Q: Which residue stands out at this site?

A: A leucine on a loop of the target, a eukaryotic cysteine protease inhibitor. Aromatic side chains of the binder, a nanobody, gather around it. The structures and binding outcomes here are all computed, with no measurements behind them.

Q: These are the sequences, numbered straight along each chain rather than by an antibody scheme.

Target: MSRPGGLGNARPADDEVNLLVAGVKADLENKAGRTFADLKPVSYATQVVAGINYFVKIAVAEGEYIHARIYRDLQRNVSVHSVQTGKSETDELEYF

Starting binder: EVQLVESGGGLVQAGGSLRLSCVASGITDDLEFMAWYRQPPGNERDWVATIFEDRTAEADSVKGRFTVSRDNAKNTLYLQMNSLEPEDTATYYCWDHDYQIWGQGTLVTVSS

Structure prediction before any mutation:
């Protein structure tokens, strides 16, 4: 793999990413420009830098998905870097 | 009580190598998310390298010269430092994300 920090393969959502996403719901809504009744993480990929960048596919309604880039630093701070709206179930997680 | 203890620091000539160790004690699970920092004399702590699960990243200033690795059987994090330069002189600290703790540090002095 030639990319710095390398984006890992996507894997199914687990307890780690469920807690991560739950903790930043307001930030995700702010970046997406709408509120969500529910956030269901579906899958994610990680990139190791100083901390970890998470690229998460999140189901936000029937047939509606977003991709979120969420950063967790070494001091447990979690922040939303950016959100891509209008994603499909089959859109691949990619670096953004 | 969980503790991190660094060792392996010392005086080395420029161009030389050292391997730092950070031994974790009081651990009940694998340490998956750890890092090395360094604090040059009179400066703030700077990030050096991170290991998460089996993947690593290094600061640009040390990339290609320093390698972070882990031995879970020994609860030990390593920093292999090659091609050392006087600018690498610092106290090196181990950090664990899950426990949010520092080690005591080990001094590395690189002479020209």
């Amino acid at each position: 793999m030639s990319r710095p920090g390398g984006l890992g393969n996507a894997r199914p959502a687990d307890d780690e990413v469920n807690l991560l996403v739950a903790g930043v719901k307001a930030d995700l809504e702010n970046k997406a420009g709408r509120t969500f009744a529910d956030l269901k993480p579906v899958s994610y990929a990680t990139q190791v830098v100083a901390g970890i960048n998470y690229f998460v596919k999140i189901a936000v309604a029937e047939g509606e998905y977003i991709h979120a880039r969420i950063y967790r630093d070494l001091q447990r701070n979690v922040s939303v870097h950016s959100v891509q709206t209008g994603k499909s179930e089959t859109d691949e997680l990619e670096y953004f | 009580e969980v503790q991190l203890v660094e060792s392996g620091g010392g005086l080395v000539q420029a161009g030389g190598s050292l391997r730092l160790s950070c031994v974790a004690s009081g651990i009940t699970d694998d340490l998956e998310f750890m890092a090395w920092y360094r604090q040059p004399p009179g400066n703030e702590r700077d990030w050096v390298a991170t290991i998460f699960e089996d993947r690593t990243a290094e600061a640009d200033s040390v990339k290609g010269r320093f390698t972070v690795s882990r031995d879970n059987a020994k609860n030990t994090l390593y920093l292999q430092m090659n091609s050392l330069e006087p600018e690498d002189t610092a106290t090196y600290y181990c950090w664990d994300h899950d426990y949010q703790i520092w080690g005591q540090g080990t001094l590395v002095t690189v002479s020209s």

How do they meet?

A: That leucine, target L74, touches binder F33, A35, Y37, W95 and H97. The binder's CDR2 and framework W47 cover the target stretch from T46 to I52, while CDR3 lies along R72 to R76. Each round mutates the baseline, the best binder so far.

Q: Should R55S+W95Q+Q100T be avoided?

A: Yes, predicted binding drops sharply. In the baseline, binder R55 hydrogen-bonds to target T46, and binder W95 and Q100 to the backbone of target L74. The variant has no reliable pose, and no single mutation can be blamed.

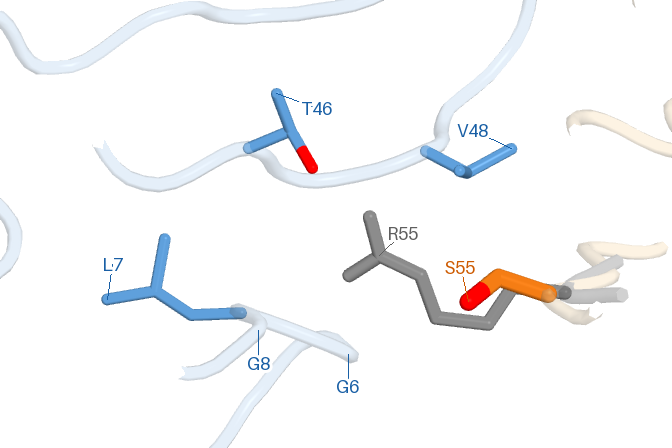
R55S, with the old side chain gray, the new one orange, and target residues including T46 and V48 blue. Here and below, any dashes link polar atoms that lie close in one sampled model; a bond that most other predictions lack is treated as absent in the text.

Q: Which direction does binding move with Q100I?

A: Steeply downward, in the prediction. This CDR3 glutamine bonds to the target's L74 backbone and rests against Q75 and R76. Isoleucine's side chain cannot hydrogen-bond, which may be why no dependable pose emerges.

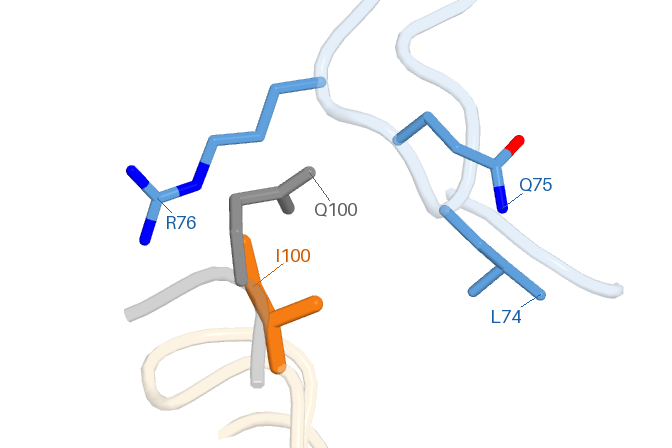
Q100I beside target L74, Q75 and R76.

Q: Does F33K+R55I+H97Q improve binding?

A: No, modelled binding is much worse, and the placement is uncertain. The binder loses rings that flank target L74, along with the arginine that bonds to target T46. Any of these losses could matter.

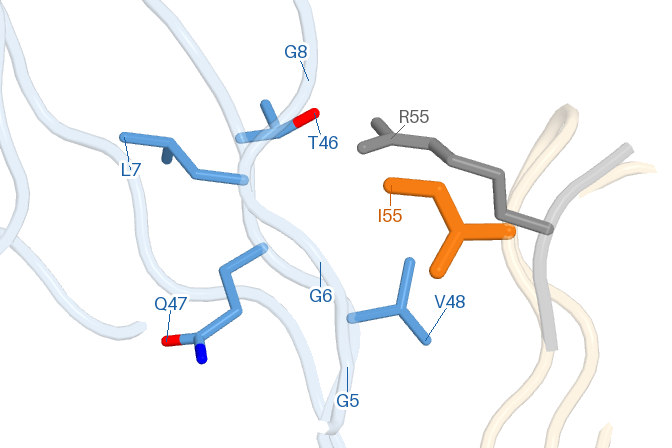
R55I laid onto the earlier pose, near target T46, Q47 and V48.

Q: Is F52P+T56H+H97I an improvement over the baseline?

A: No, it's predicted to be a long step backward, with no trustworthy pose. Binder F52 normally covers target V48 and I52, and proline might both uncover them and distort CDR2. However, binder H97 and the peripheral T56 change too.

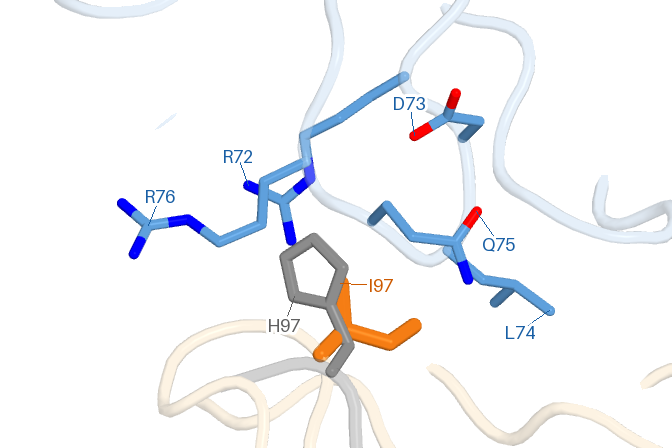
H97I beside target R72, L74 and R76.

Q: Is binding lower or higher after T56S?

A: Neither; the prediction is essentially the same, so the baseline stays. Both threonine and serine only graze target V48, suggesting the methyl group does little. Binder E53 also comes near the like-charged target E16, without evident cost.

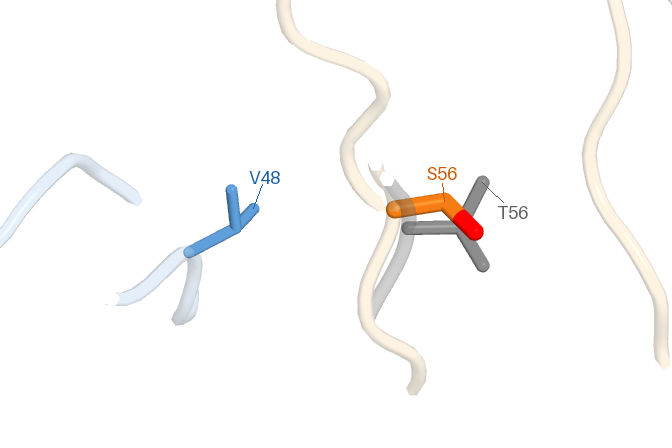
T56S beside target V48.

Q: Would swapping the baseline for R55K+D98S improve our hit?

A: No, it's a major predicted setback, and the pose is unresolved. Lysine keeps the charge but may not reproduce arginine's bonding to target T46. Binder D98 bonds to target R76 through its backbone, which serine could also do, but neither mutation is tested alone.

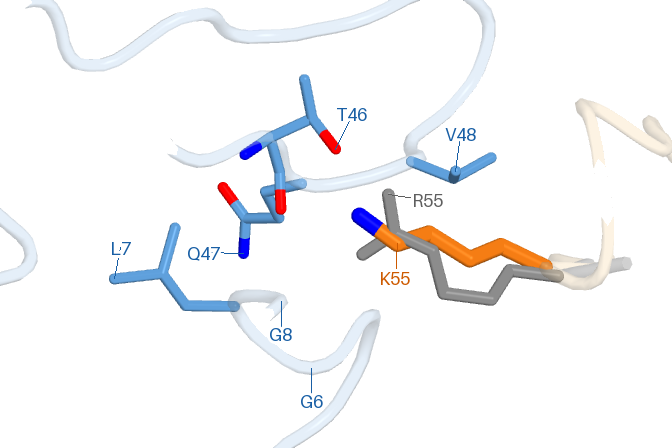
R55K laid onto the earlier pose, near target G8, T46 and V48.

Q: Should Q100K be avoided?

A: Yes, computed binding falls heavily, leaving no convincing pose. Lysine removes the amide that apparently holds the target's L74 backbone, and its charge may be unwelcome beside target R76.

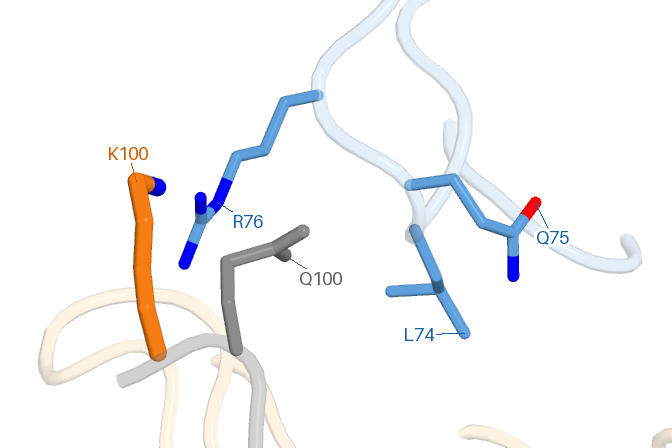
Q100K near target L74, Q75 and R76.

Q: Which way does binding move with H97F?

A: Upward, by prediction, so this becomes the baseline. Like histidine, the CDR3 phenylalanine lies against target R72, L74 and R76. The hydrogen bond to target D73 goes, while its own backbone now bonds to R76. A larger, less polar ring probably suits the leucine and the arginines' hydrocarbon stems.

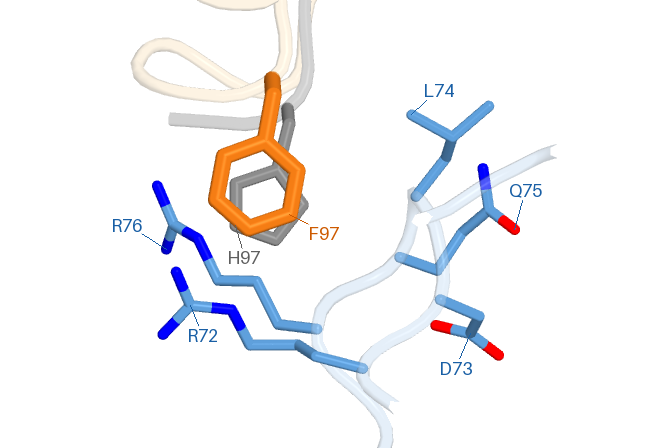
H97F among target R72, D73, L74 and R76.

Q: Does Q100G improve binding?

A: No, expected binding is far worse, with no settled pose. Glycine has no side chain to reach target L74, Q75 or R76, and it may loosen CDR3 as well.

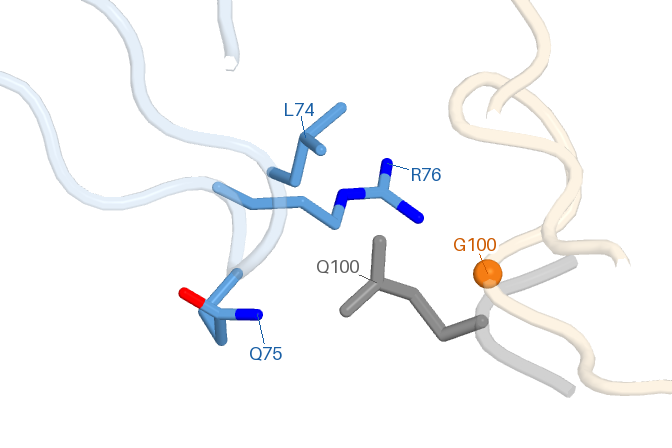
Q100G beside target L74, Q75 and R76.

Q: Is E58Y+Q100R an improvement over the baseline?

A: No, it's a big step backward in the prediction. Binder R100 still touches target R76, pairing like charges, but loses the bond to target L74 and the contact with Q75. Binder position 58 makes no lasting contact either way, so Q100R is the likelier cause.

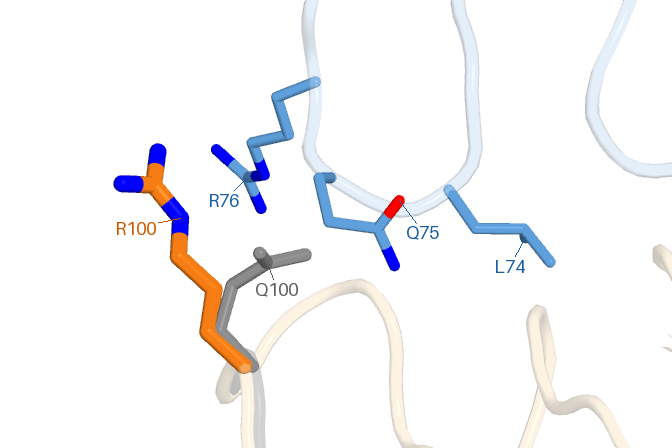
Q100R near target L74, Q75 and R76.

Q: Is binding lower or higher after F33M+E53K+R55N?

A: Much lower, as modelled. E53K turns a salt bridge with target R11 into a meeting of positive charges. Binder N55 keeps touching target V48 but no longer bonds to T46, while binder M33 retains the contacts with target I52 and L74 and adds G51. The CDR2 losses look more suspect, though neither is isolated.

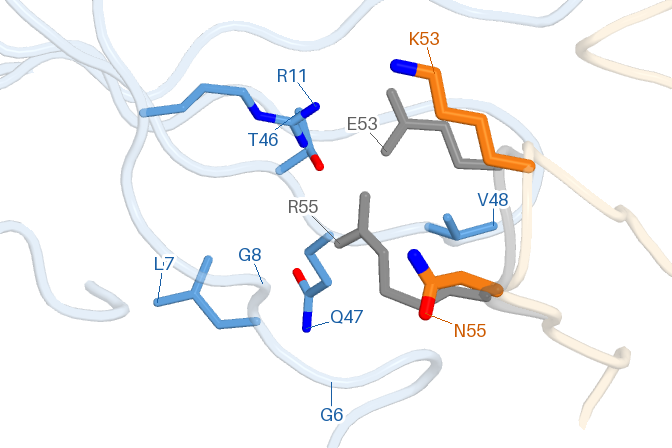
R55N and E53K near target R11, T46 and V48.

Q: Would swapping the baseline for F97E+Q100R improve our hit?

A: No, a severe setback is predicted, and the binder cannot be placed reliably. A carboxylate replaces the ring against target L74, and the glutamine bonded to that leucine's backbone goes too. Either could undermine CDR3's hold.

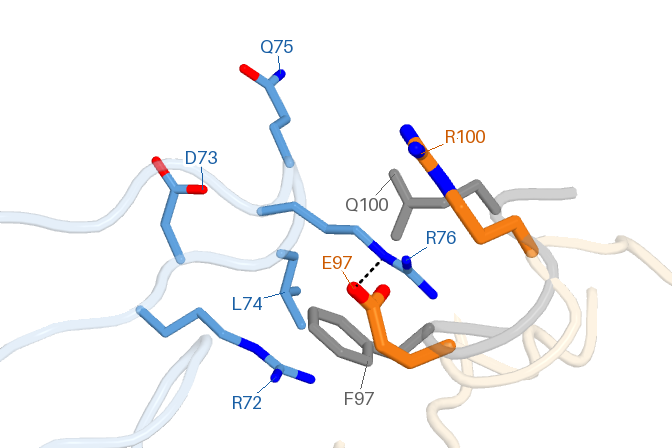
F97E and Q100R beside target R72, L74 and R76.

Q: Should R55Q+T56W be avoided?

A: No, it boosts predicted binding, and both mutations join the baseline. Binder Q55 still bonds to target T46 and touches V48, without putting a positive charge near target R11. Where threonine only brushed V48, binder W56 meets target P4 and forms a backbone-to-backbone bond with G5. Either mutation could bring the gain, which comes despite binder F97 losing its bond to target R76.

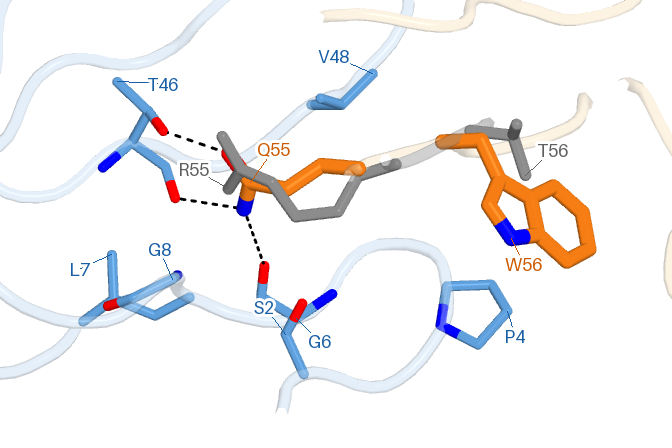
R55Q and T56W near target P4, T46 and V48.

Q: Which direction does binding move with T50Y+Q55H+A57H?

A: Far downward in the prediction, with no credible pose. The binder's small T50 and A57 fit against the target's V48 to A50 stretch, with T50 bonding to the A50 backbone. Rings may crowd that fit, and Q55H may disturb the bond to target T46.

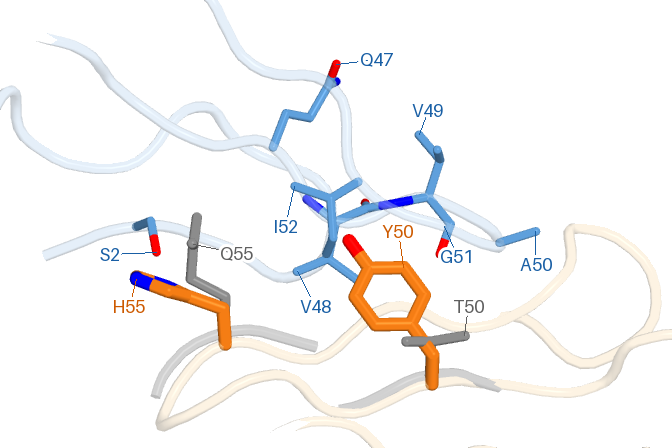
T50Y and Q55H laid onto the earlier pose, near target V48, V49 and A50.

Q: Does Q55Y+W95Y improve binding?

A: No, it makes computed binding much worse. Binder Y55 touches target G8 and V48 but loses the T46 bond. Binder Y95 preserves tryptophan's contacts with target L74, yet binder Q100 lets go of target L74 and Q75. Both Q100 and binder F97 gain bonds to target R76, which apparently don't compensate.

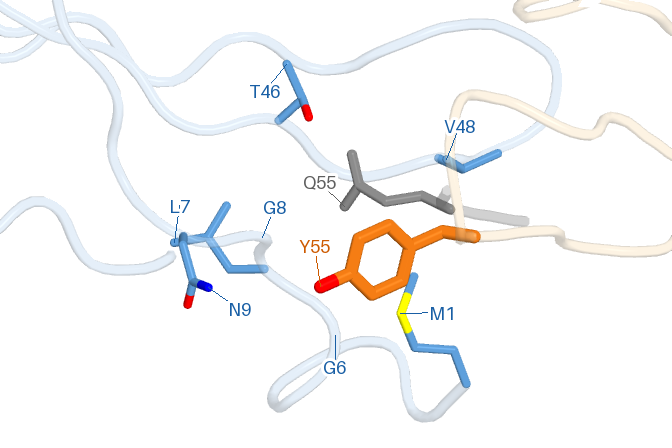
Q55Y beside target G8, T46 and V48.

Q: Is F33Y+D98Y+Y99R an improvement over the baseline?

A: Yes, a predicted improvement, and all three are carried forward. In CDR1, Y33 touches target I52 and L74 as phenylalanine did. In CDR3, Y98 keeps the backbone bond to target R76, while R99 loses a marginal contact with it. These contacts don't explain the gain.

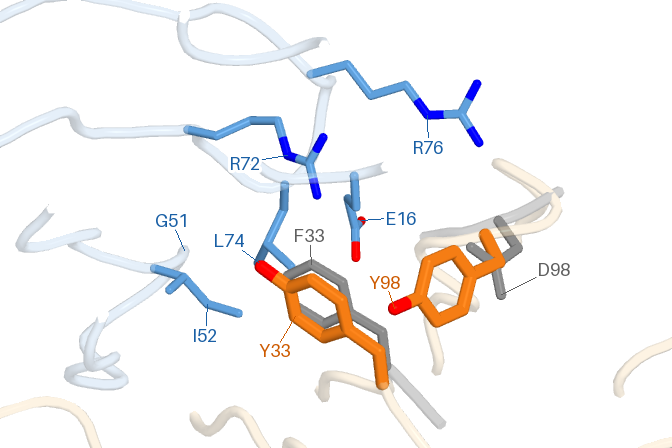
F33Y and D98Y near target I52, R72, L74 and R76.

Q: Is binding lower or higher after D30G?

A: Neither; modelled binding is about level, and the baseline keeps D30. This CDR1 position has no persistent contact with the target before or after.

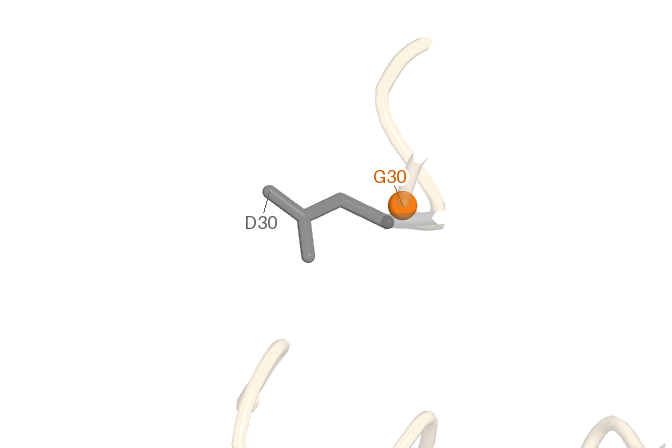
D30G, with no target residue close enough to draw.

Q: Would swapping the baseline for F97N+Y98D+Q100G improve our hit?

A: No, it's a predicted setback. Binder N97 bonds to target D73 and R76, binder D98 forms a salt bridge with target R72, and binder Y33 gains bonds to the target backbone. But the ring against the target arginines goes, as does the glutamine's bond to target L74. Binder W95 and F52 also lose packing against target L74 and V48, respectively. The new polar contacts seem insufficient to cover those losses.

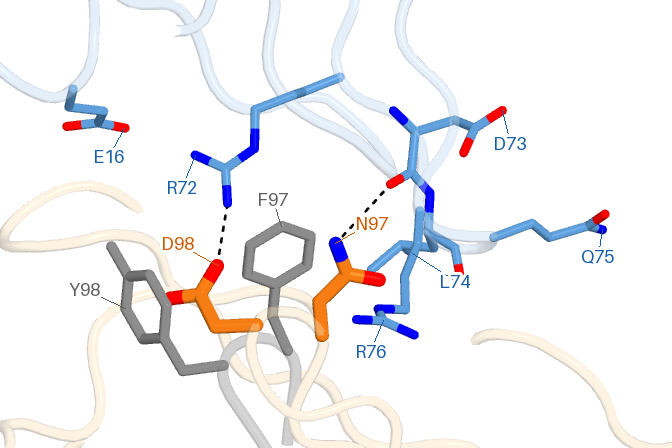
F97N and Y98D near target R72, D73, L74 and R76.

Q: Which design comes out best overall?

A: The one carrying F33Y+R55Q+T56W+H97F+D98Y+Y99R, which is predicted to bind far better than the start, with a confidently modelled interface.

Final binder: EVQLVESGGGLVQAGGSLRLSCVASGITDDLEYMAWYRQPPGNERDWVATIFEDQWAEADSVKGRFTVSRDNAKNTLYLQMNSLEPEDTATYYCWDFYRQIWGQGTLVTVSS

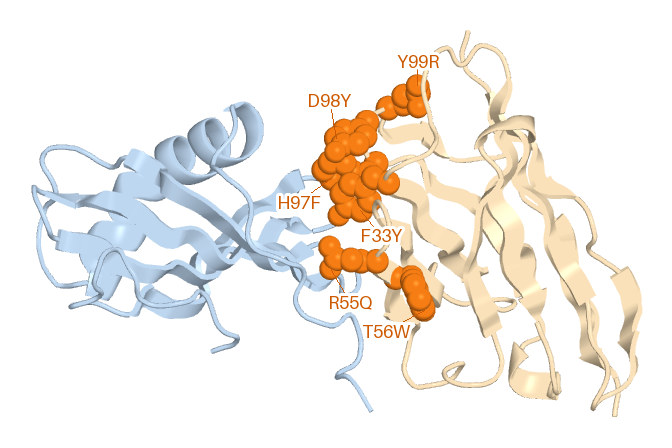
The whole final complex, with the target pale blue, the binder pale orange and the side chains that differ from the start as orange spheres.

Q: What does this target want from a binder?

A: The predictions favor an aromatic enclosure for target L74, formed by binder Y33, Y37, W95 and F97 alongside the small A35. H97F is the only gain traced to a single mutation. They also favor glutamine at binder position 100, bonding to that leucine's backbone; isoleucine, lysine and glycine each fare far worse.

Along target V48 to I52, the favored binder has aromatic W47 and F52 and small T50 and A57. Binder E53 pairs with target R11, and the neutral Q55 bonds to target T46. Binder W56, Y98 and R99, like Y33 and Q55, have support only in combination.

The predictions argue against positive charges facing target R11 or R76 and, more tentatively, against bulk at binder positions 50 and 57 or trading the packing around target L74 for extra polar contacts.